Scientist: The target is the P/Homo B domain of the dibasic-processing endoprotease from Schizosaccharomyces pombe.

Target sequence: VNPQTWLIAPEINVNKSFGSVNNETITEMVSEFTVTKDMIEKSNFKRLEHVTVRVCIPFNRRGALEILLESPSGIRSILASERPYDENSKGFLDWTFMTVQHWAEPPEGVWKLLVNDRSGGKHEGTFENWQLALWGESEN

Starting antibody Fv, numbered sequentially along each chain: VH: EVQLVESGGGLVQPGGSLRLSCAASGFTFSDYPMNWVRQAPGKGLEWVSWINRLGTNIYYADSVKGRFTISRDNAKNSLSLQMNSLRDEDTAVYYCARDIFLRGEYYVDVWGQGTTVTVSS VL: DIQMTQSPSSVSASVGDRVTITCRASQGIYNDLAWYQQKPGKAPKFLIYAASNLQSGVPSRFSGSGSGTDFTLTISSLQPEDFATYYCLQEYRFPYTFGGGTKVEIK

Predicted complex (target, then binder):
């Protein structure tokens, strides 16, 4: 039986609307969080197993959103793909994604959440906040 | 009653300019994206331009890009189309049209009666 | 750009006939299609949104179907007031594009 641990990052408040500014479509919103060596040591973290990302992204066509998570190693996982038939008009409200695509990656460094509007700026919403959590095996 | 009334059409020579206006009433104008759509004599409908609720996102048809400017004044409930460098093919009836959000998408639901622009030598 | 090909370009039919108009998109537009009716000298009138949903006040003899690339407007029993030109419009991606129109003439 392998002992387990976790590292829960603070919630990141972005609070940025997306849609057009100055006749251009904002096609990508990016938010970062840096996992430090001290955080890894305090959590007694040995091996990353899975990652959760909680988001609050109200948006008037949920299926137009693409959400990616980029690890410090530069590996991207797809948390949500474009789903054009998904007409939901409320978006991702307090929604938790999980991915195992970063299993055993070094967790220290910059994690990026990429939120892309694939509607060409026709639809609109707000990237309110997100929270990263790392889950895995502890040293002891 | 929801109403859109266009004005500012007329006769102009090629290379000239006109400014079209659309007065909105009977609804909260700032809640709705807006369009200009035109129809050449005896021809079908052609979309010209779109502007979002706040005027921060704008698109144009390729045939008018760089020559036409859409704008809105939400305090005055008005939509405008500044048309520069006019060409013979810009001759049309110009409609002001409102977008409404239904089932996760916008659709044109209300049209004005149109204003006629004639570009002729 | 998404091309909308509408057929037939015209149809002549009798009162009570079933009339079918088709619209084909050059690429998938899912459900993001509307239908409009335009009578001579008048602005277009909104009929159907999201391929199949009737706008309020539109007679139930009008119906829409389809998704993806192939869409159909049907008038189940043609009435004299249905003389008009009908247009489809895709609002999935800019630029918005109309079909070429279908003129329905009553015999």
């Amino acid at each position: 039986v392998n002992p387990q641990t976790w590292l829960i990052a603070p919630e990141i408040n972005v609070n940025k609307s997306f849609g057009s500014v100055n006749n251009e479509t904002i096609t990508e919103m990016v938010s970062e969080f840096t996992v430090t060596k001290d955080m890894i040591e305090k959590s007694n973290f040995k091996r990353l197993e899975h990652v959760t990302v909680r988001v609050c992204i109200p948006f008037n066509r949920r299926g137009a959103l693409e959400i990616l998570l980029e690890s410090p190693s530069g590996i991207r996982s797809i948390l949500a793909s474009e789903r054009p038939y998904d007409e939901n008009s409320k978006g991702f409200l307090d929604w938790t994604f999980m991915t195992v695509q970063h299993w055993a990656e070094p967790p220290e460094g910059v994690w990026k959440l990429l939120v892309n509007d694939r509607s060409g700026g026709k639809h609109e919403g707000t990237f309110e906040n997100w929270q990263l959590a790392l889950w895995g095996e502890s040293e002891n | 009653e929801v109403q859109l009334v266009e004005s500012g059409g007329g006769l102009v020579q090629p290379g000239g300019s006109l400014r079209l206006s659309c007065a909105a009433s009977g609804f909260t104008f700032s809640d709705y994206p807006m369009n200009w759509v035109r129809q050449a004599p005896g021809k079908g409908l052609e979309w010209v331009s779109w502007i979002n609720r706040l005027g921060t996102n704008i698109y144009y048809a390729d045939s008018v890009k760089g020559r036409f400017t859409i704008s809105r004044d939400n305090a005055k409930n008005s939509l405008s189309l500044q048309m520069n460098s006019l060409r013979d093919e810009d001759t049309a009836v110009y409609y002001c049209a409102r977008d409404i959000f239904l089932r996760g998408e916008y659709y044109v639901d209300v049209w004005g009666q149109g204003t006629t622009v004639t570009v002729s030598s | 750009d998404i091309q909308m090909t509408q057929s037939p370009s015209s149809v002549s039919a009798s009162v009570g006939d079933r009339v079918t108009i088709t619209c084909r998109a050059s690429q998938g537009i899912y459900n993001d299609l509307a239908w409009y009716q335009q009578k001579p000298g008048k602005a277009p009138k909104f009929l159907i949104y999201a391929a199949s949903n009737l706008q309020s006040g539109v007679p139930s003899r009008f119906s829409g179907s389809g998704s993806g690339t192939d869409f159909t407007l049907t008038i189940s029993s043609l009435q004299p007031e249905d003389f008009a030109t009908y247009y489809c419009l895709q609002e999935y991606r800019f630029p918005y594009t109309f079909g070429g129109g279908t003129k329905v003439e009553i015999k």

Colleague: All the structures and effects on binding here are computed predictions, not laboratory measurements.

Scientist: The first round combines heavy-chain R103K and E105D with light-chain D32E. Arg103 grazes target Glu87, Glu105 pairs with target Arg61 and Lys122, and Asp32 also pairs with Arg61. Would binding suffer?

Colleague: No, predicted binding improves, making this the current lead. Heavy-chain Lys103 forms a salt bridge with target Glu87, heavy-chain Asp105 keeps the bridge to Lys122 but loses Arg61, and light-chain Glu32 reaches both. The new lengths may match the charges better, though no swap can take individual credit.

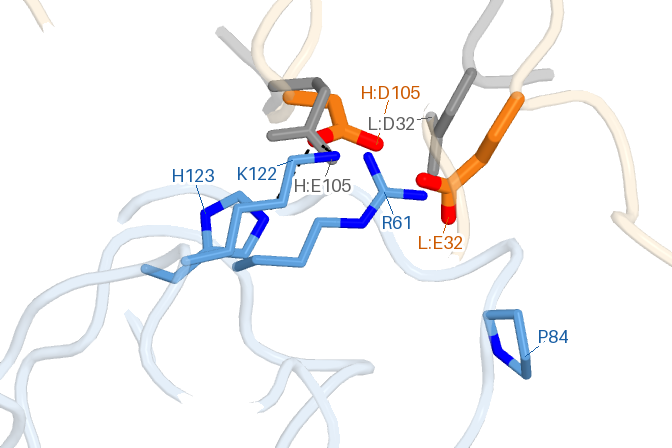
Heavy-chain E105D and light-chain D32E near target Arg61 and Lys122, with old side chains gray, new ones orange and target residues blue. The close-ups each come from a single predicted structure, whose polar contacts are dashed; the discussion ignores those that don't recur across predictions.

Scientist: Next come heavy-chain R53K and V108I with light-chain Y92R. Arg53 packs and pairs with target Glu124, Val108 has no steady contact, and Tyr92 brushes target Glu82 and Pro84. Does binding go down?

Colleague: Yes, predicted binding falls. Heavy-chain Lys53 keeps the salt bridge and light-chain Arg92 adds one to Glu82, but packing against target Glu124, Glu87, Lys122 and Tyr85 thins, which may outweigh that gain.

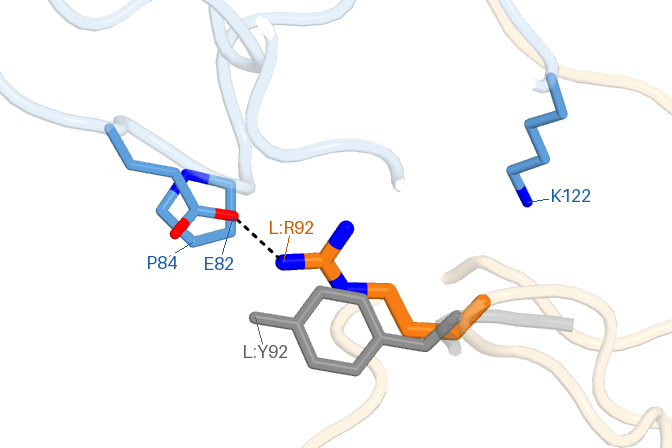
Light-chain Y92R beside target Glu82, Pro84 and Lys122.

Scientist: In your view, does heavy-chain R53K alone, at that Glu124 contact, push affinity up or down?

Colleague: Down, in the prediction. Lysine retains the salt bridge without the packing, so arginine's broad, flat tip may fit better in this lead.

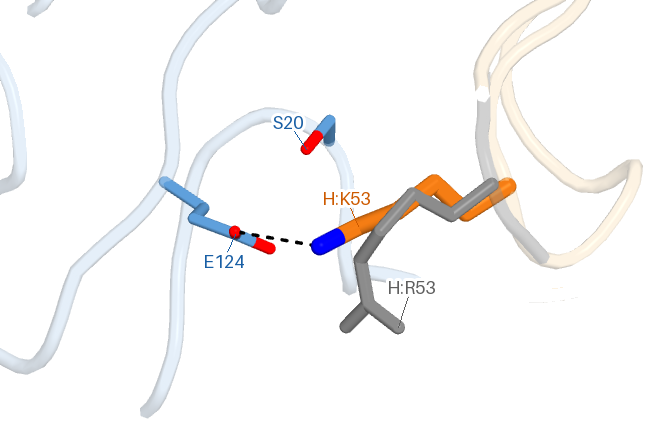
Heavy-chain R53K beside target Ser20 and Glu124.

Scientist: Consider heavy-chain R53Y, again facing Glu124, with light-chain Y30M and N31Y. Tyr30 rests on target Pro84 and Tyr85, and Asn31 on Tyr85. Do they raise, lower or preserve binding?

Colleague: They lower predicted binding. Both light-chain replacements keep their packing, and heavy-chain Tyr53 hydrogen-bonds to Glu124. Losing the charge pair there is a plausible cost, though it isn't isolated.

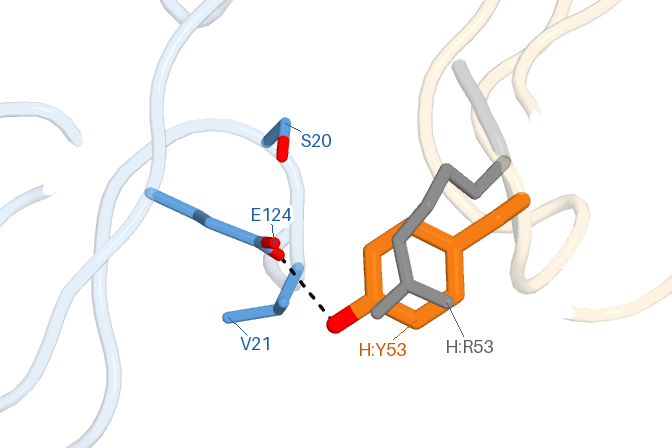
Heavy-chain R53Y beside target Ser20, Val21 and Glu124.

Scientist: What is the impact of light-chain Y92R alone, where tyrosine skims target Glu82 and Pro84?

Colleague: Computed binding is about the same, so the lead stays. Arginine pairs with Glu82 and lies against Pro84, but heavy-chain Asn57 loses contacts with target Thr25 and Gly121, perhaps cancelling the benefit.

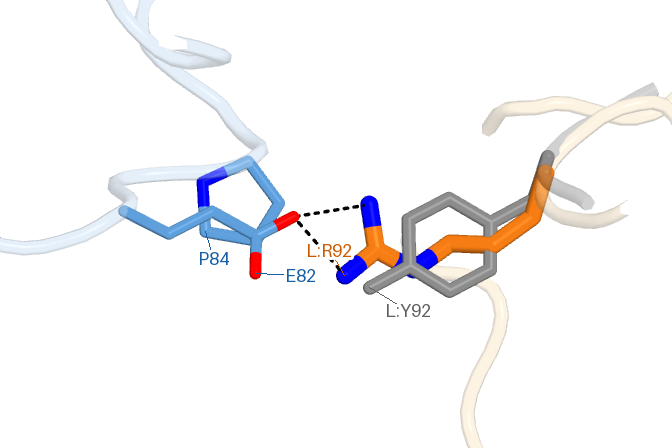
Light-chain Y92R beside target Glu82 and Pro84.

Scientist: Take heavy-chain F101L and G104Y with light-chain N31F. Phe101 sits against target Asn60 and Ser89, Gly104's backbone hydrogen-bonds to target Arg61, and Asn31 touches target Tyr85. Would binding suffer?

Colleague: Yes, predicted binding suffers badly, with no reliable placement on the target. Tyrosine might crowd the space glycine leaves, or leucine might fail to replace the ring, but there are no trustworthy contacts to decide.

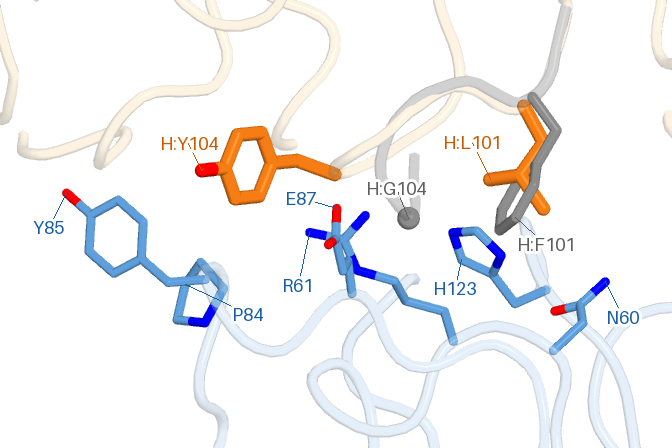
Heavy-chain G104Y and F101L near target Asn60 and Arg61, with the old binder laid onto the new pose.

Scientist: Now heavy-chain R53K, at Glu124, joins light-chain I29V and E91N. Ile29 makes no lasting contact, and Glu91's backbone hydrogen-bonds to target Lys122. Does binding drop?

Colleague: No, it is predicted to stay roughly level, and the lead is unchanged. The Glu124 salt bridge and the backbone bond both survive. Since R53K alone is unfavorable, the light-chain swaps seem to compensate, though the contacts don't show how.

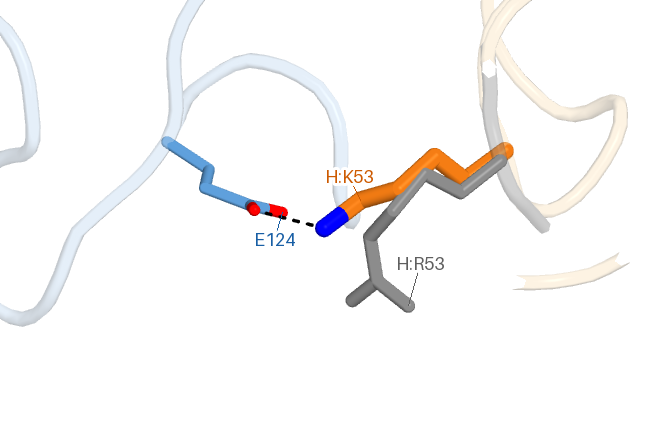
Heavy-chain R53K beside target Glu124.

Scientist: Which way do heavy-chain L54K, F101D and K103R push affinity? Leu54 has no stable partner, Phe101 covers target Asn60 and Ser89, and Lys103 pairs with target Glu87.

Colleague: Far down, by prediction, and the bound arrangement becomes uncertain. Replacing an aromatic ring with a small, charged group could remove important packing, although the other swaps may contribute.

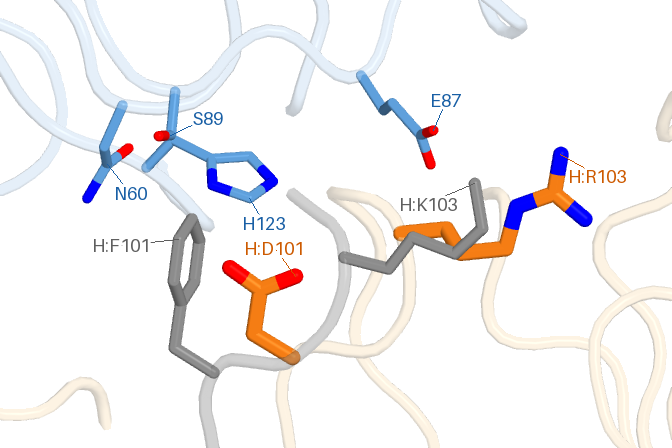
Heavy-chain K103R and F101D near target Asn60, Glu87 and Ser89.

Scientist: Consider heavy-chain D105T. Asp105 pairs with target Lys122 and hydrogen-bonds to target His123. Is binding raised, lowered or preserved?

Colleague: Approximately preserved in the model, so the lead keeps aspartate. Threonine hydrogen-bonds to both residues, suggesting that a small polar group can serve here without a charge.

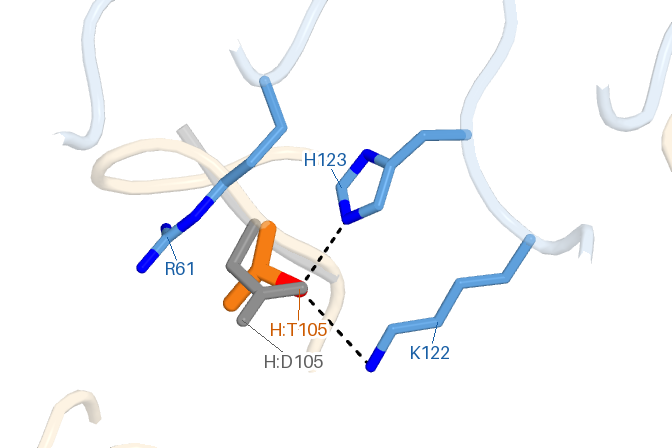
Heavy-chain D105T beside target Arg61, Lys122 and His123.

Scientist: Identify the impact of heavy-chain T56N and F101G with light-chain N31V. On the target, Thr56 touches Ser20, Phe101 touches Asn60 and Ser89, and Asn31 touches Tyr85.

Colleague: Predicted binding decreases sharply, leaving no dependable pose. Glycine offers nothing in place of the ring. All three variants lacking heavy-chain Phe101 fare very poorly, which suggests it matters, but each carries other swaps.

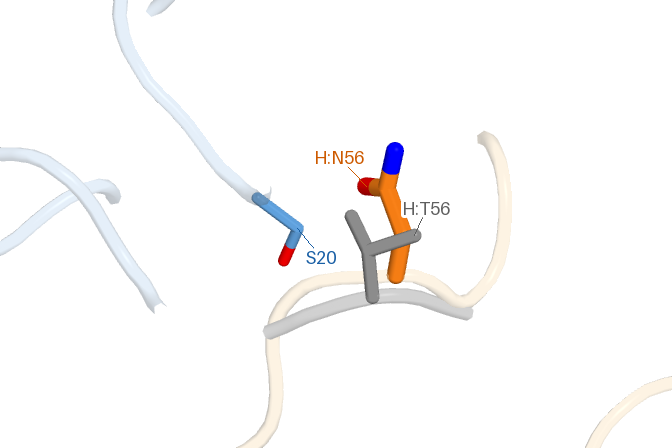
Heavy-chain T56N beside target Ser20.

Scientist: Suppose heavy-chain R53K comes with light-chain E91N and Y92R. Arg53 holds target Glu124, Glu91's backbone meets target Lys122, and Tyr92 hardly reaches target Glu82 and Pro84. Would binding suffer?

Colleague: No, it is predicted to improve, and this becomes the current lead. Heavy-chain Lys53 keeps its salt bridge. In the light chain, Asn91 keeps the backbone bond, Arg92 pairs with Glu82 and packs against Pro84, and Phe94 regains Lys122, although Glu32 loses target Arg61. Neither R53K nor Y92R helps alone, so the benefit appears to depend on the combination.

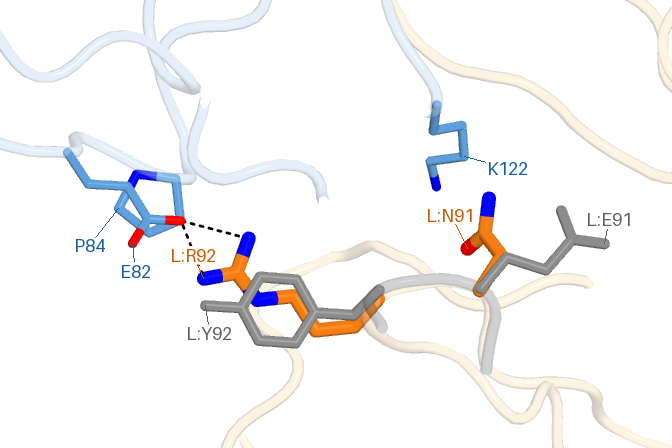
Light-chain Y92R and E91N beside target Glu82, Pro84 and Lys122.

Scientist: That lead now receives heavy-chain K103R and D105E with light-chain Y30D. Lys103 pairs with target Glu87, Asp105 with target Lys122, and Tyr30 lies over target Pro84 and Tyr85. Does binding go down?

Colleague: Yes, steeply in the prediction, with no convincing bound structure. Aspartate seems a poor partner for those two rings, but the heavy-chain swaps also undo part of the first round, so the cause is unresolved.

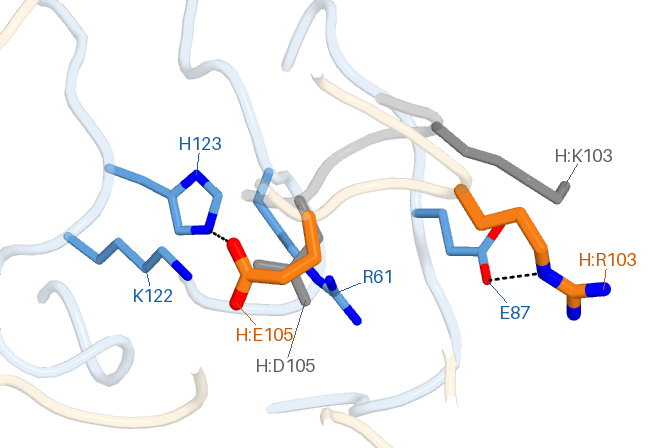
Heavy-chain D105E and K103R near target Arg61, Glu87 and Lys122.

Scientist: What about heavy-chain N52Q and Y106Q with light-chain Y30M? Asn52 hydrogen-bonds to target Ser20, Tyr106 bonds to target Asn60 while packing against Lys122 and His123, and Tyr30 covers target Pro84 and Tyr85. Up or down?

Colleague: Predicted affinity goes far down, and the pose is too uncertain to read. Losing two aromatic surfaces together may remove too much packing.

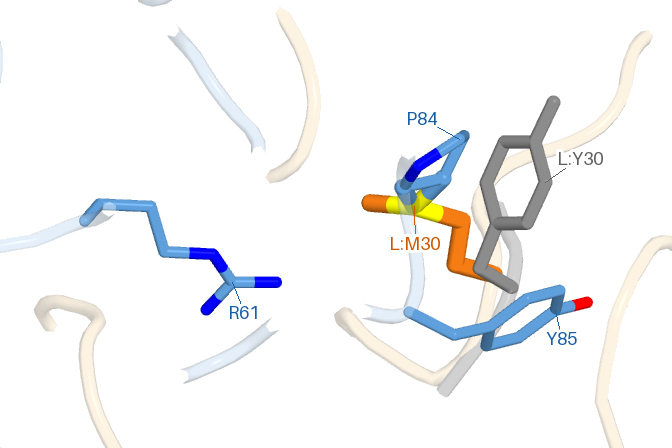
Light-chain Y30M near target Arg61, Pro84 and Tyr85.

Scientist: Consider heavy-chain L54K, I58T and Y106L. Leu54 now touches target Ser20, Ile58 has no consistent contact, and Tyr106 spans target Asn60, Lys122 and His123. Does binding rise, fall or hold?

Colleague: Modelled binding falls greatly. Heavy-chain Lys54 only grazes Ser20, while Leu106 keeps Lys122 but loses His123 and the Asn60 hydrogen bond. Tyrosine's ring and hydroxyl probably both matter, though this round doesn't separate the swaps.

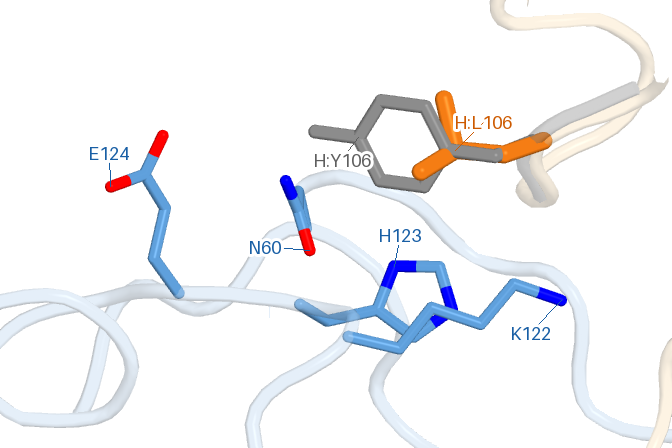
Heavy-chain Y106L beside target Asn60, Lys122 and His123.

Scientist: What is the effect of light-chain F94Y, where phenylalanine leans on target Lys122?

Colleague: Expected binding is essentially unaffected, and the swap isn't kept. Tyrosine scarcely reaches Lys122, so that packing may be dispensable, or offset by new heavy-chain contacts with target Ser20 and Asn22.

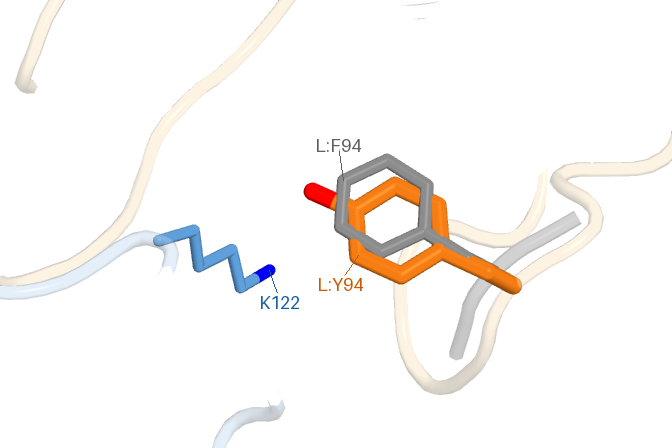
Light-chain F94Y beside target Lys122.

Scientist: With only heavy-chain L54K, replacing the leucine against target Ser20, would binding suffer?

Colleague: No, predicted binding improves, giving a new current lead. Lysine itself just brushes Ser20, but heavy-chain Thr56 now packs against that serine and hydrogen-bonds to it, so the gain may be indirect. This also points to Y106L or I58T as the likelier cause of the earlier drop.

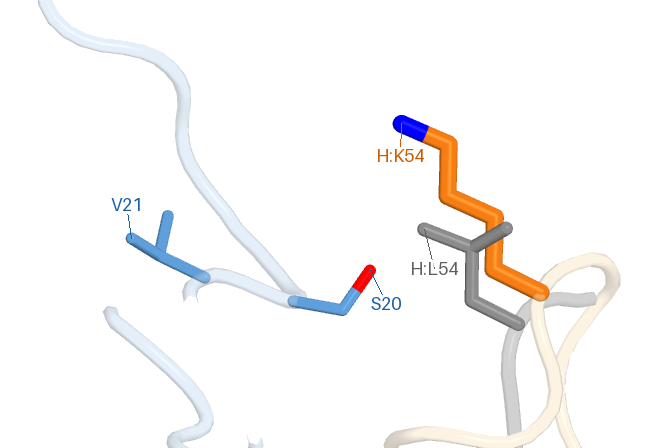
Heavy-chain L54K beside target Ser20 and Val21.

Scientist: Would you expect heavy-chain K53Y to push affinity up or down? Lys53 forms a salt bridge with target Glu124.

Colleague: Down, according to the model, so lysine stays. Tyrosine packs against target Ser20 and Glu124 and hydrogen-bonds to the latter, which apparently cannot replace the charge pair.

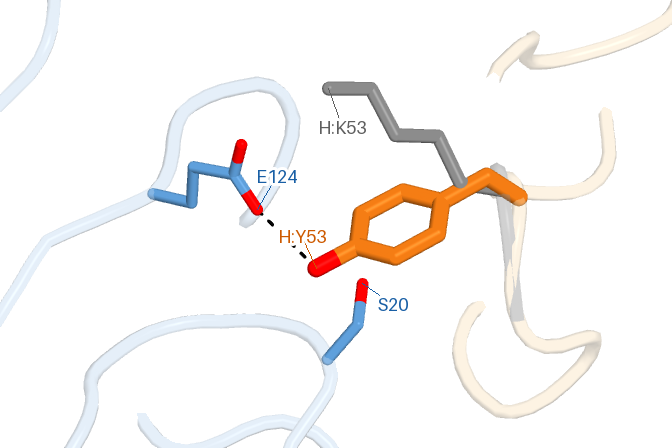
Heavy-chain K53Y beside target Ser20 and Glu124.

Scientist: Which design ranks best overall?

Colleague: The lead carrying heavy-chain R53K, L54K, R103K and E105D with light-chain D32E, E91N and Y92R. Its predicted binding is far better than the start's, with moderate confidence in the interface.

Its sequence: VH: EVQLVESGGGLVQPGGSLRLSCAASGFTFSDYPMNWVRQAPGKGLEWVSWINKKGTNIYYADSVKGRFTISRDNAKNSLSLQMNSLRDEDTAVYYCARDIFLKGDYYVDVWGQGTTVTVSS VL: DIQMTQSPSSVSASVGDRVTITCRASQGIYNELAWYQQKPGKAPKFLIYAASNLQSGVPSRFSGSGSGTDFTLTISSLQPEDFATYYCLQNRRFPYTFGGGTKVEIK

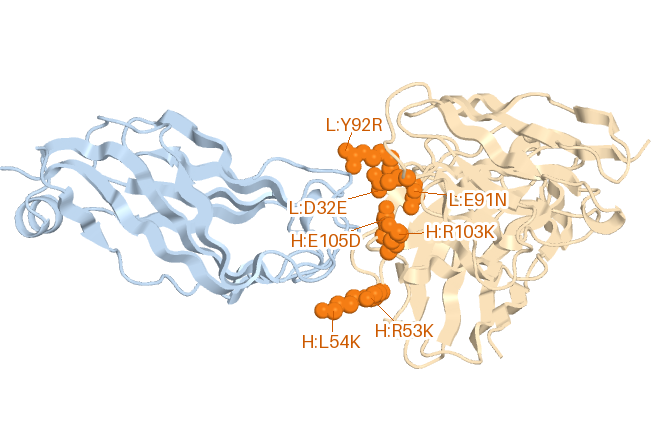
The whole final complex, with the target pale blue, the binder pale orange and side chains that differ from the start as orange spheres.

Scientist: What does this target want from a binder?

Colleague: The predictions favor complementary charges along its loops: heavy-chain Lys53 and Lys103 facing target Glu124 and Glu87, and light-chain Arg92 facing target Glu82. Lys53 and Arg92 pay off in combination with light-chain Asn91. Target Lys122 accepts aspartate or threonine at heavy-chain 105, and lysine is preferred to leucine at heavy-chain 54.

They also favor keeping aromatic rings: heavy-chain Phe101 against target Asn60 and Ser89, heavy-chain Tyr106 against target Lys122 and His123, and light-chain Tyr30 against target Pro84 and Tyr85. Replacing those rings or enlarging heavy-chain Gly104 looks risky, though that evidence comes only from grouped swaps. More directly, they argue against trading the positive charge at heavy-chain 53 for tyrosine.